Nanobody variants against a DUF1491 family protein from Cohaesibacter

Target sequence: MRLTSDLWVSAYLRRRNSAGKPSVLVRRGAKEAGAIFVRVDRLDGTHDLYEPASQLSYSEDNSRQGDRLFRRCLEAVSTFDIMDRLEKEAKFDSDFWVVETECADAGHDLMLADD

Starting nanobody, 126 residues: AVQLQASGGGFVQPGGSLRLSCAASGFTKTLIVMGWFRQAPGKEREFVSAILWGSGETYYADSVKGRFTISRDNSKNTVYLQMNSLRAEDTATYYCARAEPLGLRKFLAGEGDIVWGQGTQVTVSS

Co-folded model of the target and the binder:
Amino acid sequence: MRLTSDLWVSAYLRRRNSAGKPSVLVRRGAKEAGAIFVRVDRLDGTHDLYEPASQLSYSEDNSRQGDRLFRRCLEAVSTFDIMDRLEKEAKFDSDFWVVETECADAGHDLMLADD
Amino acid sequence: AVQLQASGGGFVQPGGSLRLSCAASGFTKTLIVMGWFRQAPGKEREFVSAILWGSGETYYADSVKGRFTISRDNSKNTVYLQMNSLRAEDTATYYCARAEPLGLRKFLAGEGDIVWGQGTQVTVSS
């Protein structure tokens, strides 16, 4: 059974902050099914952006377990590039969430789709 | 509706310091940029400084880099502008501003759906 977007975001933020990785909600979306975008601060002046993976990326097991899969759509870019991408998203679907977290190492705790 | 209350302006000698503050009421913790613009008599309003609420990233006009520092107090929904080494050219009405940062480039240009405060006068004169 898949968590609603608001519960997923709340759980992610609690987990990240409890692990000493400063994380905040920066945009609230639709409670049940709003798309979730995650901005990762690389702590070198650049950022990554993760978006929901396409439905084609899910296996039967991932779907049954209610996993949320992500893919990195921007790598090592500026805040301006992140905001431009999110502005484009808002033109099609304005009910998305944005979460921000730090990750100096590879530990962003996102489940990634295969290439 | 969100309202912005700016304060801290005044008269100061060249080389002096002032601290402006801007309190937001009705504030939600969404993706927001807040900042300061200024307008001298007979001139266009110009960007001074901005801070992203979520990340804390800061931006400065070249004319104020190294002299002005923007900061925020999350618990008070307030942004501050510490202005040091003030010059006569800094004399202006200073306006607090906020917008959703999805249009970050637009905000820095003073464009888009910006909520403006009333302004506070800063006068730098010997």
């Amino acid at each position: 059974m898949r968590l609603t977007s608001d519960l997923w975001v709340s759980a992610y933020l609690r987990r990240r902050n409890s692990a000493g990785k400063p994380s905040v909600l920066v945009r609230r979306g639709a409670k049940e099914a709003g798309a979730i975008f995650v901005r990762v601060d690389r702590l070198d002046g650049t950022h990554d952006l993760y978006e929901p993976a396409s439905q084609l990326s899910y296996s039967e097991d991932n779907s049954r377990q209610g996993d949320r899969l992500f893919r990195r759509c921007l790598e090592a870019v500026s805040t301006f590039d992140i905001m431009d991408r999110l502005e484009k998203e808002a033109k099609f679907d304005s009910d998305f969430w944005v979460v921000e977290t730090e990750c100096a190492d590879a530990g962003h705790d996102l489940m990634l789709a295969d290439d | 509706a969100v309202q912005l209350q700016a304060s801290g302006g005044g008269f100061v000698q060249p080389g002096g310091s002032l601290r402006l503050s801007c309190a937001a009421s009705g504030f939600t913790k969404t993706l927001i940029v807040m900042g300061w613009f200024r307008q001298a008599p007979g001139k266009e309003r110009e960007f001074v400084s901005a801070i992203l609420w979520g990340s804390g990233e800061t931006y400065y006009a070249d004319s104020v880099k190294g002299r002005f520092t923007i900061s925020r107090d999350n618990s008070k929904n307030t942004v501050y502008l510490q202005m040091n080494s003030l010059r006569a050219e800094d004399t202006a009405t200073y306006y607090c501003a906020r917008a959703e940062p999805l249009g970050l480039r637009k905000f820095l240009a003073g464009e888009g759906d910006i909520v403006w405060g009333q302004g506070t006068q800063v006068t730098v004169s010997s």

The site combined a helical face of the target (T79 to A90) with neighboring strands carrying V26, R27, R39 and E100. In the starting nanobody, CDR1 lay against target V26, R27 and M83, CDR2 reached target R39, T79 and F80, and CDR3 ran along the helix. Numbering is sequential along each chain and follows no antibody scheme.

Every structure and binding outcome here was computed, and nothing was measured. Each candidate was compared with the reference, the best design up to that point.

1. The first candidate changed E to Q at position 57 in CDR2. E57 had formed a salt bridge with target R39, and had hydrogen-bonded to and rested against target T79. As modeled, the substitution appeared to impair binding severely. No reliable pose emerged, so new contacts could not be read. Glutamine has nearly the shape of glutamate but no charge, which suggests that the pairing with target R39 mattered.

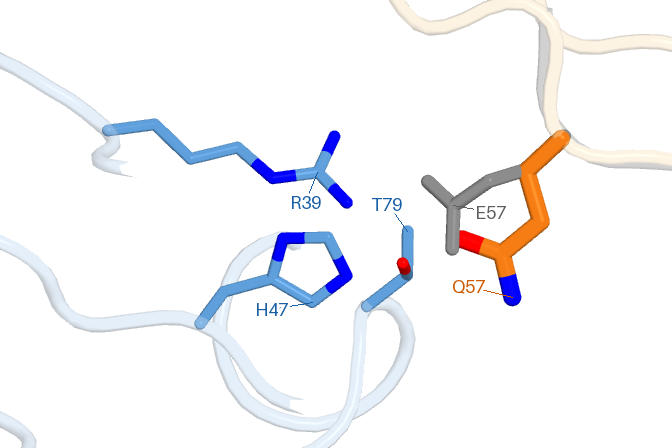
E to Q at position 57, laid onto the reference pose, with the old side chain gray, the new one orange and target R39, H47 and T79 blue. The close-ups each come from a single predicted structure, whose polar contacts are dashed; the text goes by what most predictions agree on, which may be fewer bonds.

2. S to L at position 55 replaced a CDR2 serine that only grazed target R39 and E100. In silico, affinity improved, and this candidate became the reference. L55 lay against target P22 and D41, although binder L31 lost its packing with target V26. The longer side chain probably reached surface that serine could not.

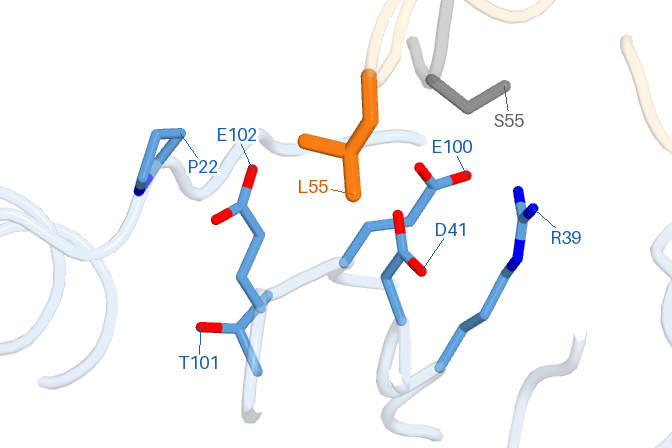
S to L at position 55, with target P22, R39, D41 and E100 to E102.

3. Y to K at position 59 replaced a CDR2 tyrosine that rested on target F80. The candidate showed much poorer predicted binding. It could not be placed on the target with confidence. A flexible, charged chain was probably a poor substitute for one aromatic ring lying against another.

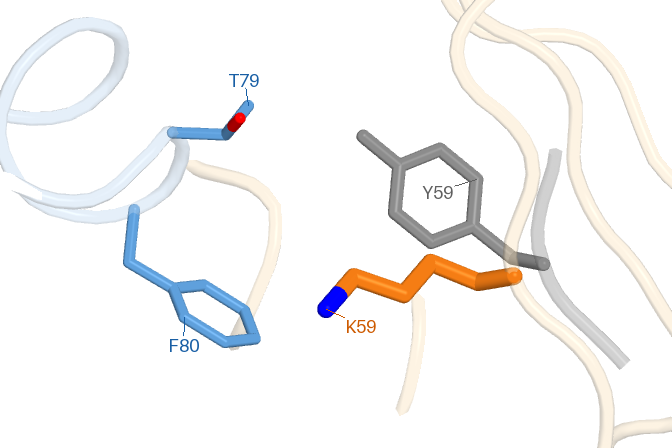
Y to K at position 59, with target T79 and F80.

4. L to F at position 31 enlarged a CDR1 residue that had no consistent target contact in the reference. With this substitution, predicted affinity was preserved, and the reference stayed as it was. F31 settled against target V26, but that contact apparently added little.

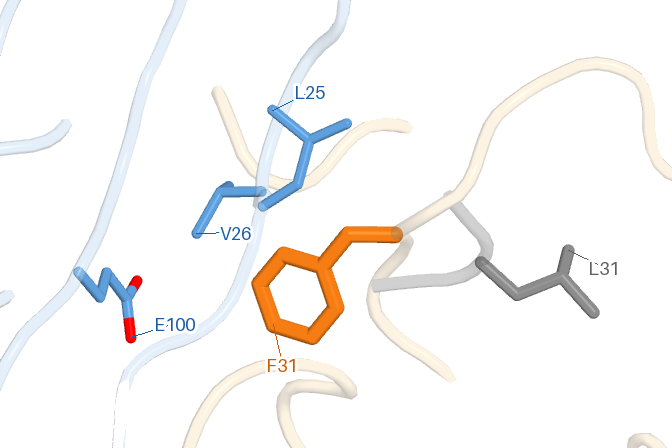
L to F at position 31, with target L25, V26 and E100.

5. R to Q at position 105 replaced a CDR3 arginine that leaned on target F80 and formed a salt bridge with target D84. In terms of predicted binding, this was a step backward. Q105 still touched target F80, and binder L31 regained its packing with target V26, but the salt bridge was gone. The missing charge was the likely cause.

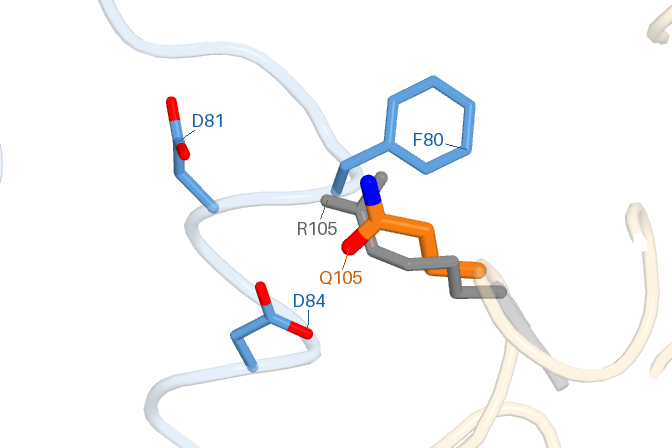
R to Q at position 105, with target F80, D81 and D84.

6. K to Y at position 106 replaced the CDR3 lysine that formed a salt bridge with target E87. The modeled substitution appeared to impair binding. Y106 only brushed that glutamate, and a neutral ring presumably could not make up for the lost charge pair.

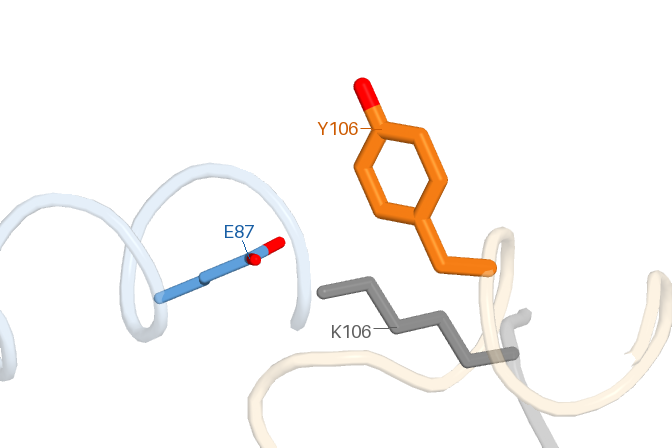
K to Y at position 106, with target E87.

7. P to A at position 101 replaced a CDR3 proline in marginal contact with target M83. Computed affinity improved, and the candidate became the reference, carrying both L55 and A101. The alanine hardly touched target M83 either, but binder L31 recovered its packing and backbone hydrogen bond with target V26. Contacts at position 101 did not explain the gain. Removing proline's backbone constraint may have let the loops settle differently.

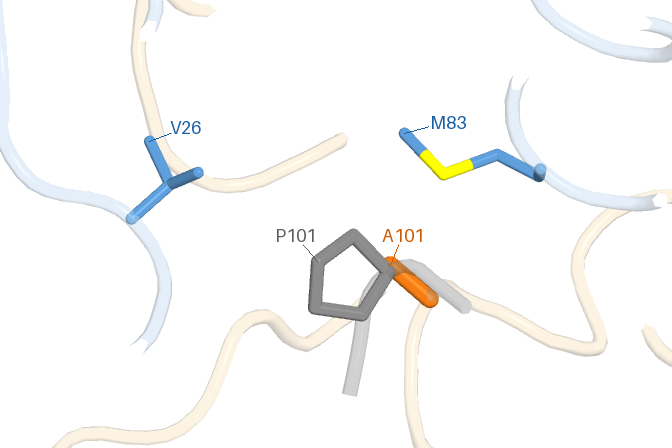
P to A at position 101, with target V26 and M83.

8. L to F at position 31 was tried again, now alongside A101. Here L31 had touched target V26 and M83 and shared a backbone hydrogen bond with the former. The candidate showed better predicted binding and became the reference. F31 lacked the hydrogen bond but spread across target V26, R27, M83 and V98, while binder L104 gained contact with target T79. Since the same substitution was neutral in candidate 4, its benefit apparently depended on A101, perhaps because the ring could now reach more of this largely nonpolar patch.

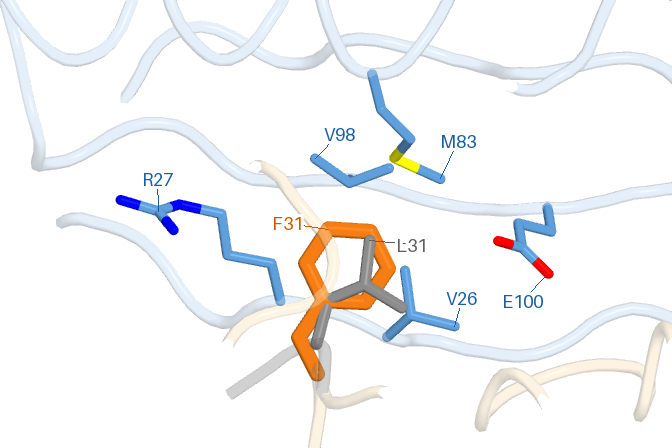
L to F at position 31, with target V26, R27, M83, V98 and E100.

9. Y to R at position 59 replaced the ring that lay against target F80. With this substitution, predicted affinity fell sharply. R59 only skimmed target T79 and F80, and binder L104 lost its contact with target T79. Together with candidate 3, this suggested that a long, positive side chain could not reproduce tyrosine's aromatic packing.

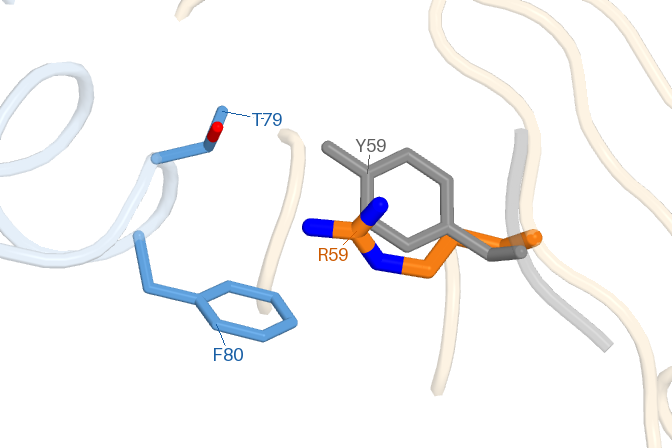
Y to R at position 59, with target T79 and F80.

10. L to Y at position 104 enlarged a CDR3 residue seated against target T79, F80 and M83. For predicted binding, this was neither a gain nor a loss, and L104 was retained. Y104 kept the same partners. Binder T30 and F31 gained hydrogen bonds to the backbone of target V26, and binder L55 reached target T101, without net benefit. Either side chain seemed able to cover this part of the helix.

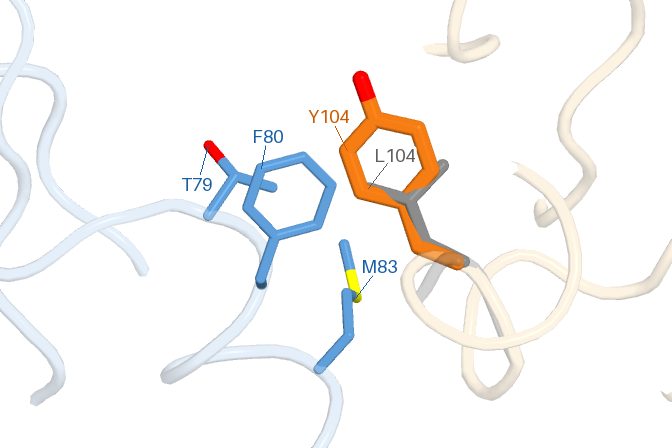
L to Y at position 104, with target T79, F80 and M83.

11. G to E at position 103 added a side chain where CDR3 had scarcely met target E87. In the model, binding appeared unaffected, and the reference kept G103. E103 sat near target E87, bringing like charges together. The contacts did not show why this carried no evident cost, though solvent may have screened the repulsion.

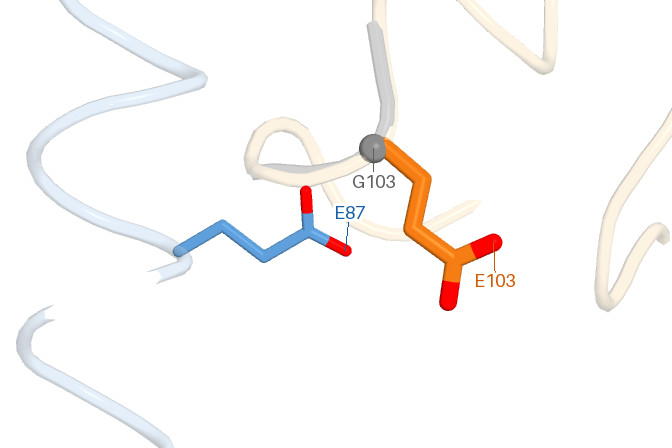
G to E at position 103, with target E87.

12. L to V at position 102 shortened a CDR3 side chain that pressed against target L86 and E87. In silico, affinity declined steeply. V102 made only glancing contact with target M83 and E87. Binder F31 lost its packing with target V26 and M83, as did binder L55 with target P22. New contacts from binder T30, I32 and G103, to target R27, M83 and E87 respectively, did not compensate. Valine was probably too short to reach target L86, and the surrounding interface seemed to shift.

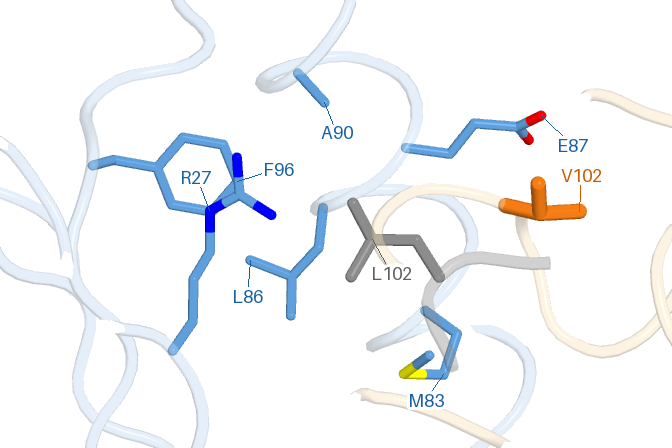
L to V at position 102, with target R27, M83, L86, E87, A90 and F96.

13. T to D at position 30 replaced a CDR1 threonine that lightly touched target V26. The candidate showed essentially unchanged predicted binding and was not carried forward. D30 remained just as peripheral, which probably explained why its charge mattered little.

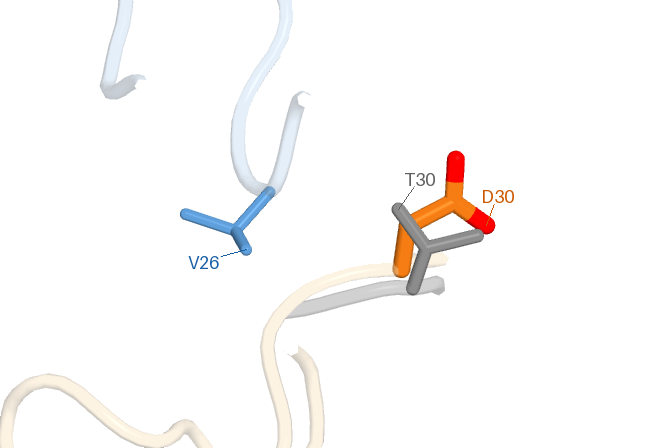
T to D at position 30, with target V26.

14. L to F at position 102 put a ring in place of the leucine that contacted target L86 and E87. With this substitution, predicted affinity dropped. F102 kept both partners and added target R27, A90 and F96, while binder F31 gained contact with target L86 and a backbone hydrogen bond with target V26. However, binder L55 no longer rested on target P22, nor binder L104 on target T79. The extra bulk may have disturbed the fit elsewhere. Taken with the valine result, this pointed to a narrow size preference.

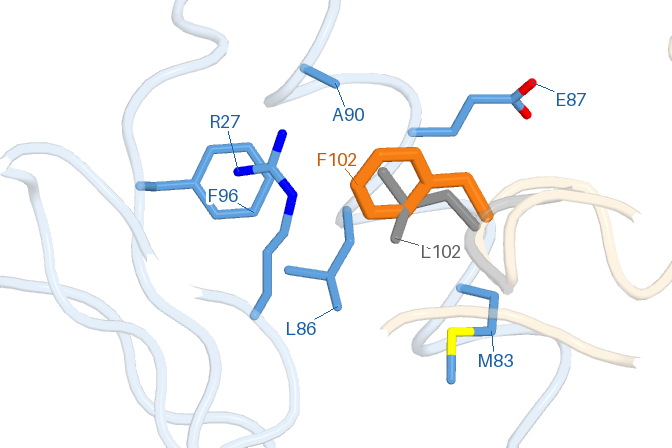
L to F at position 102, with target R27, M83, L86, E87, A90 and F96.

15. R to W at position 105 replaced an arginine that lay on target F80 and by now formed salt bridges with both target D81 and D84. In terms of predicted binding, this was a large step backward. The model gave no trustworthy pose. Like glutamine, tryptophan removed the charge, and its rigid bulk may also have fitted poorly beside the two aspartates.

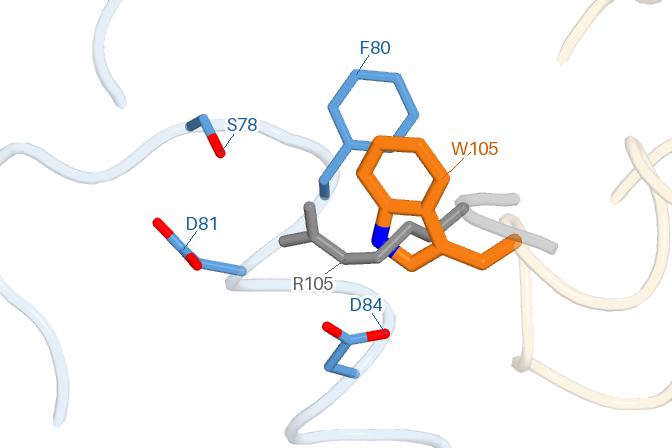
R to W at position 105, with target S78, F80, D81 and D84.

16. L to R at position 55 replaced a leucine that touched target P22, V24 and E100 and made a backbone hydrogen bond to the last. Computed affinity was on par with the reference, so L55 stayed. R55 formed salt bridges with target D41 and E102, hydrogen-bonded to the backbone of target P22 and lay against target E100. Binder L104 lost contact with target T79. Polar contacts apparently stood in for nonpolar ones on this mixed surface, suggesting that reach mattered more than chemistry.

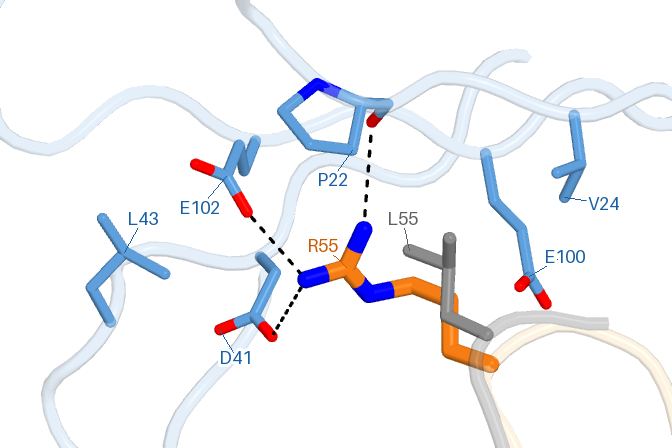
L to R at position 55, with target P22, V24, D41, L43, E100 and E102.

The best design overall was candidate 8, which combined S to L at position 55, P to A at position 101 and L to F at position 31. It was predicted to bind far better than the starting nanobody, and its interface was modeled with confidence.

Final sequence: AVQLQASGGGFVQPGGSLRLSCAASGFTKTFIVMGWFRQAPGKEREFVSAILWGLGETYYADSVKGRFTISRDNSKNTVYLQMNSLRAEDTATYYCARAEALGLRKFLAGEGDIVWGQGTQVTVSS

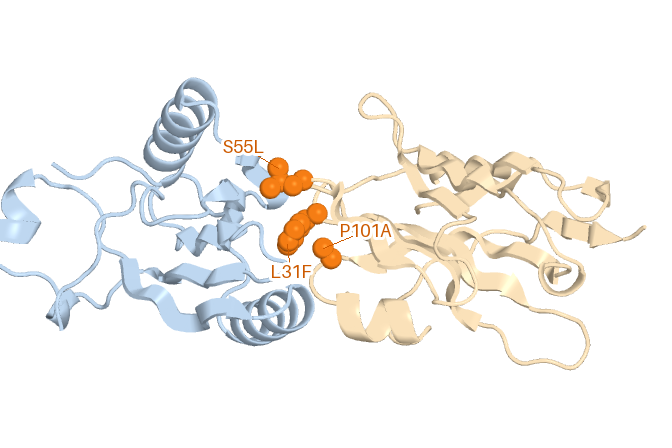
The whole final complex, with the target pale blue, the binder pale orange and the side chains that differ from the start as orange spheres.

The predictions favored a binder that covered the target's nonpolar surface and paired with the charges around it. Binder Y59, L104, R105 and L108 gathered around target F80. Position 59 did best with its aromatic ring, position 104 accepted leucine or tyrosine, and position 108 was not varied. Position 102 favored a leucine-sized side chain against target L86. Phenylalanine at position 31 suited the patch around target V26 and M83, but helped only with alanine in place of proline at position 101. Position 55 favored more reach than serine offered, from either leucine or arginine.

The favored charges were a negative one at binder position 57, facing target R39, and a positive one at position 105, facing target D81 and D84. Lysine also outperformed tyrosine at position 106, although its salt bridge with target E87 was not among the final contacts. Binder positions 30 and 103 tolerated acidic residues without gaining from them. The predictions argued against neutralizing positions 57, 105 or 106, placing lysine or arginine at position 59, and making position 102 either smaller or bulkier.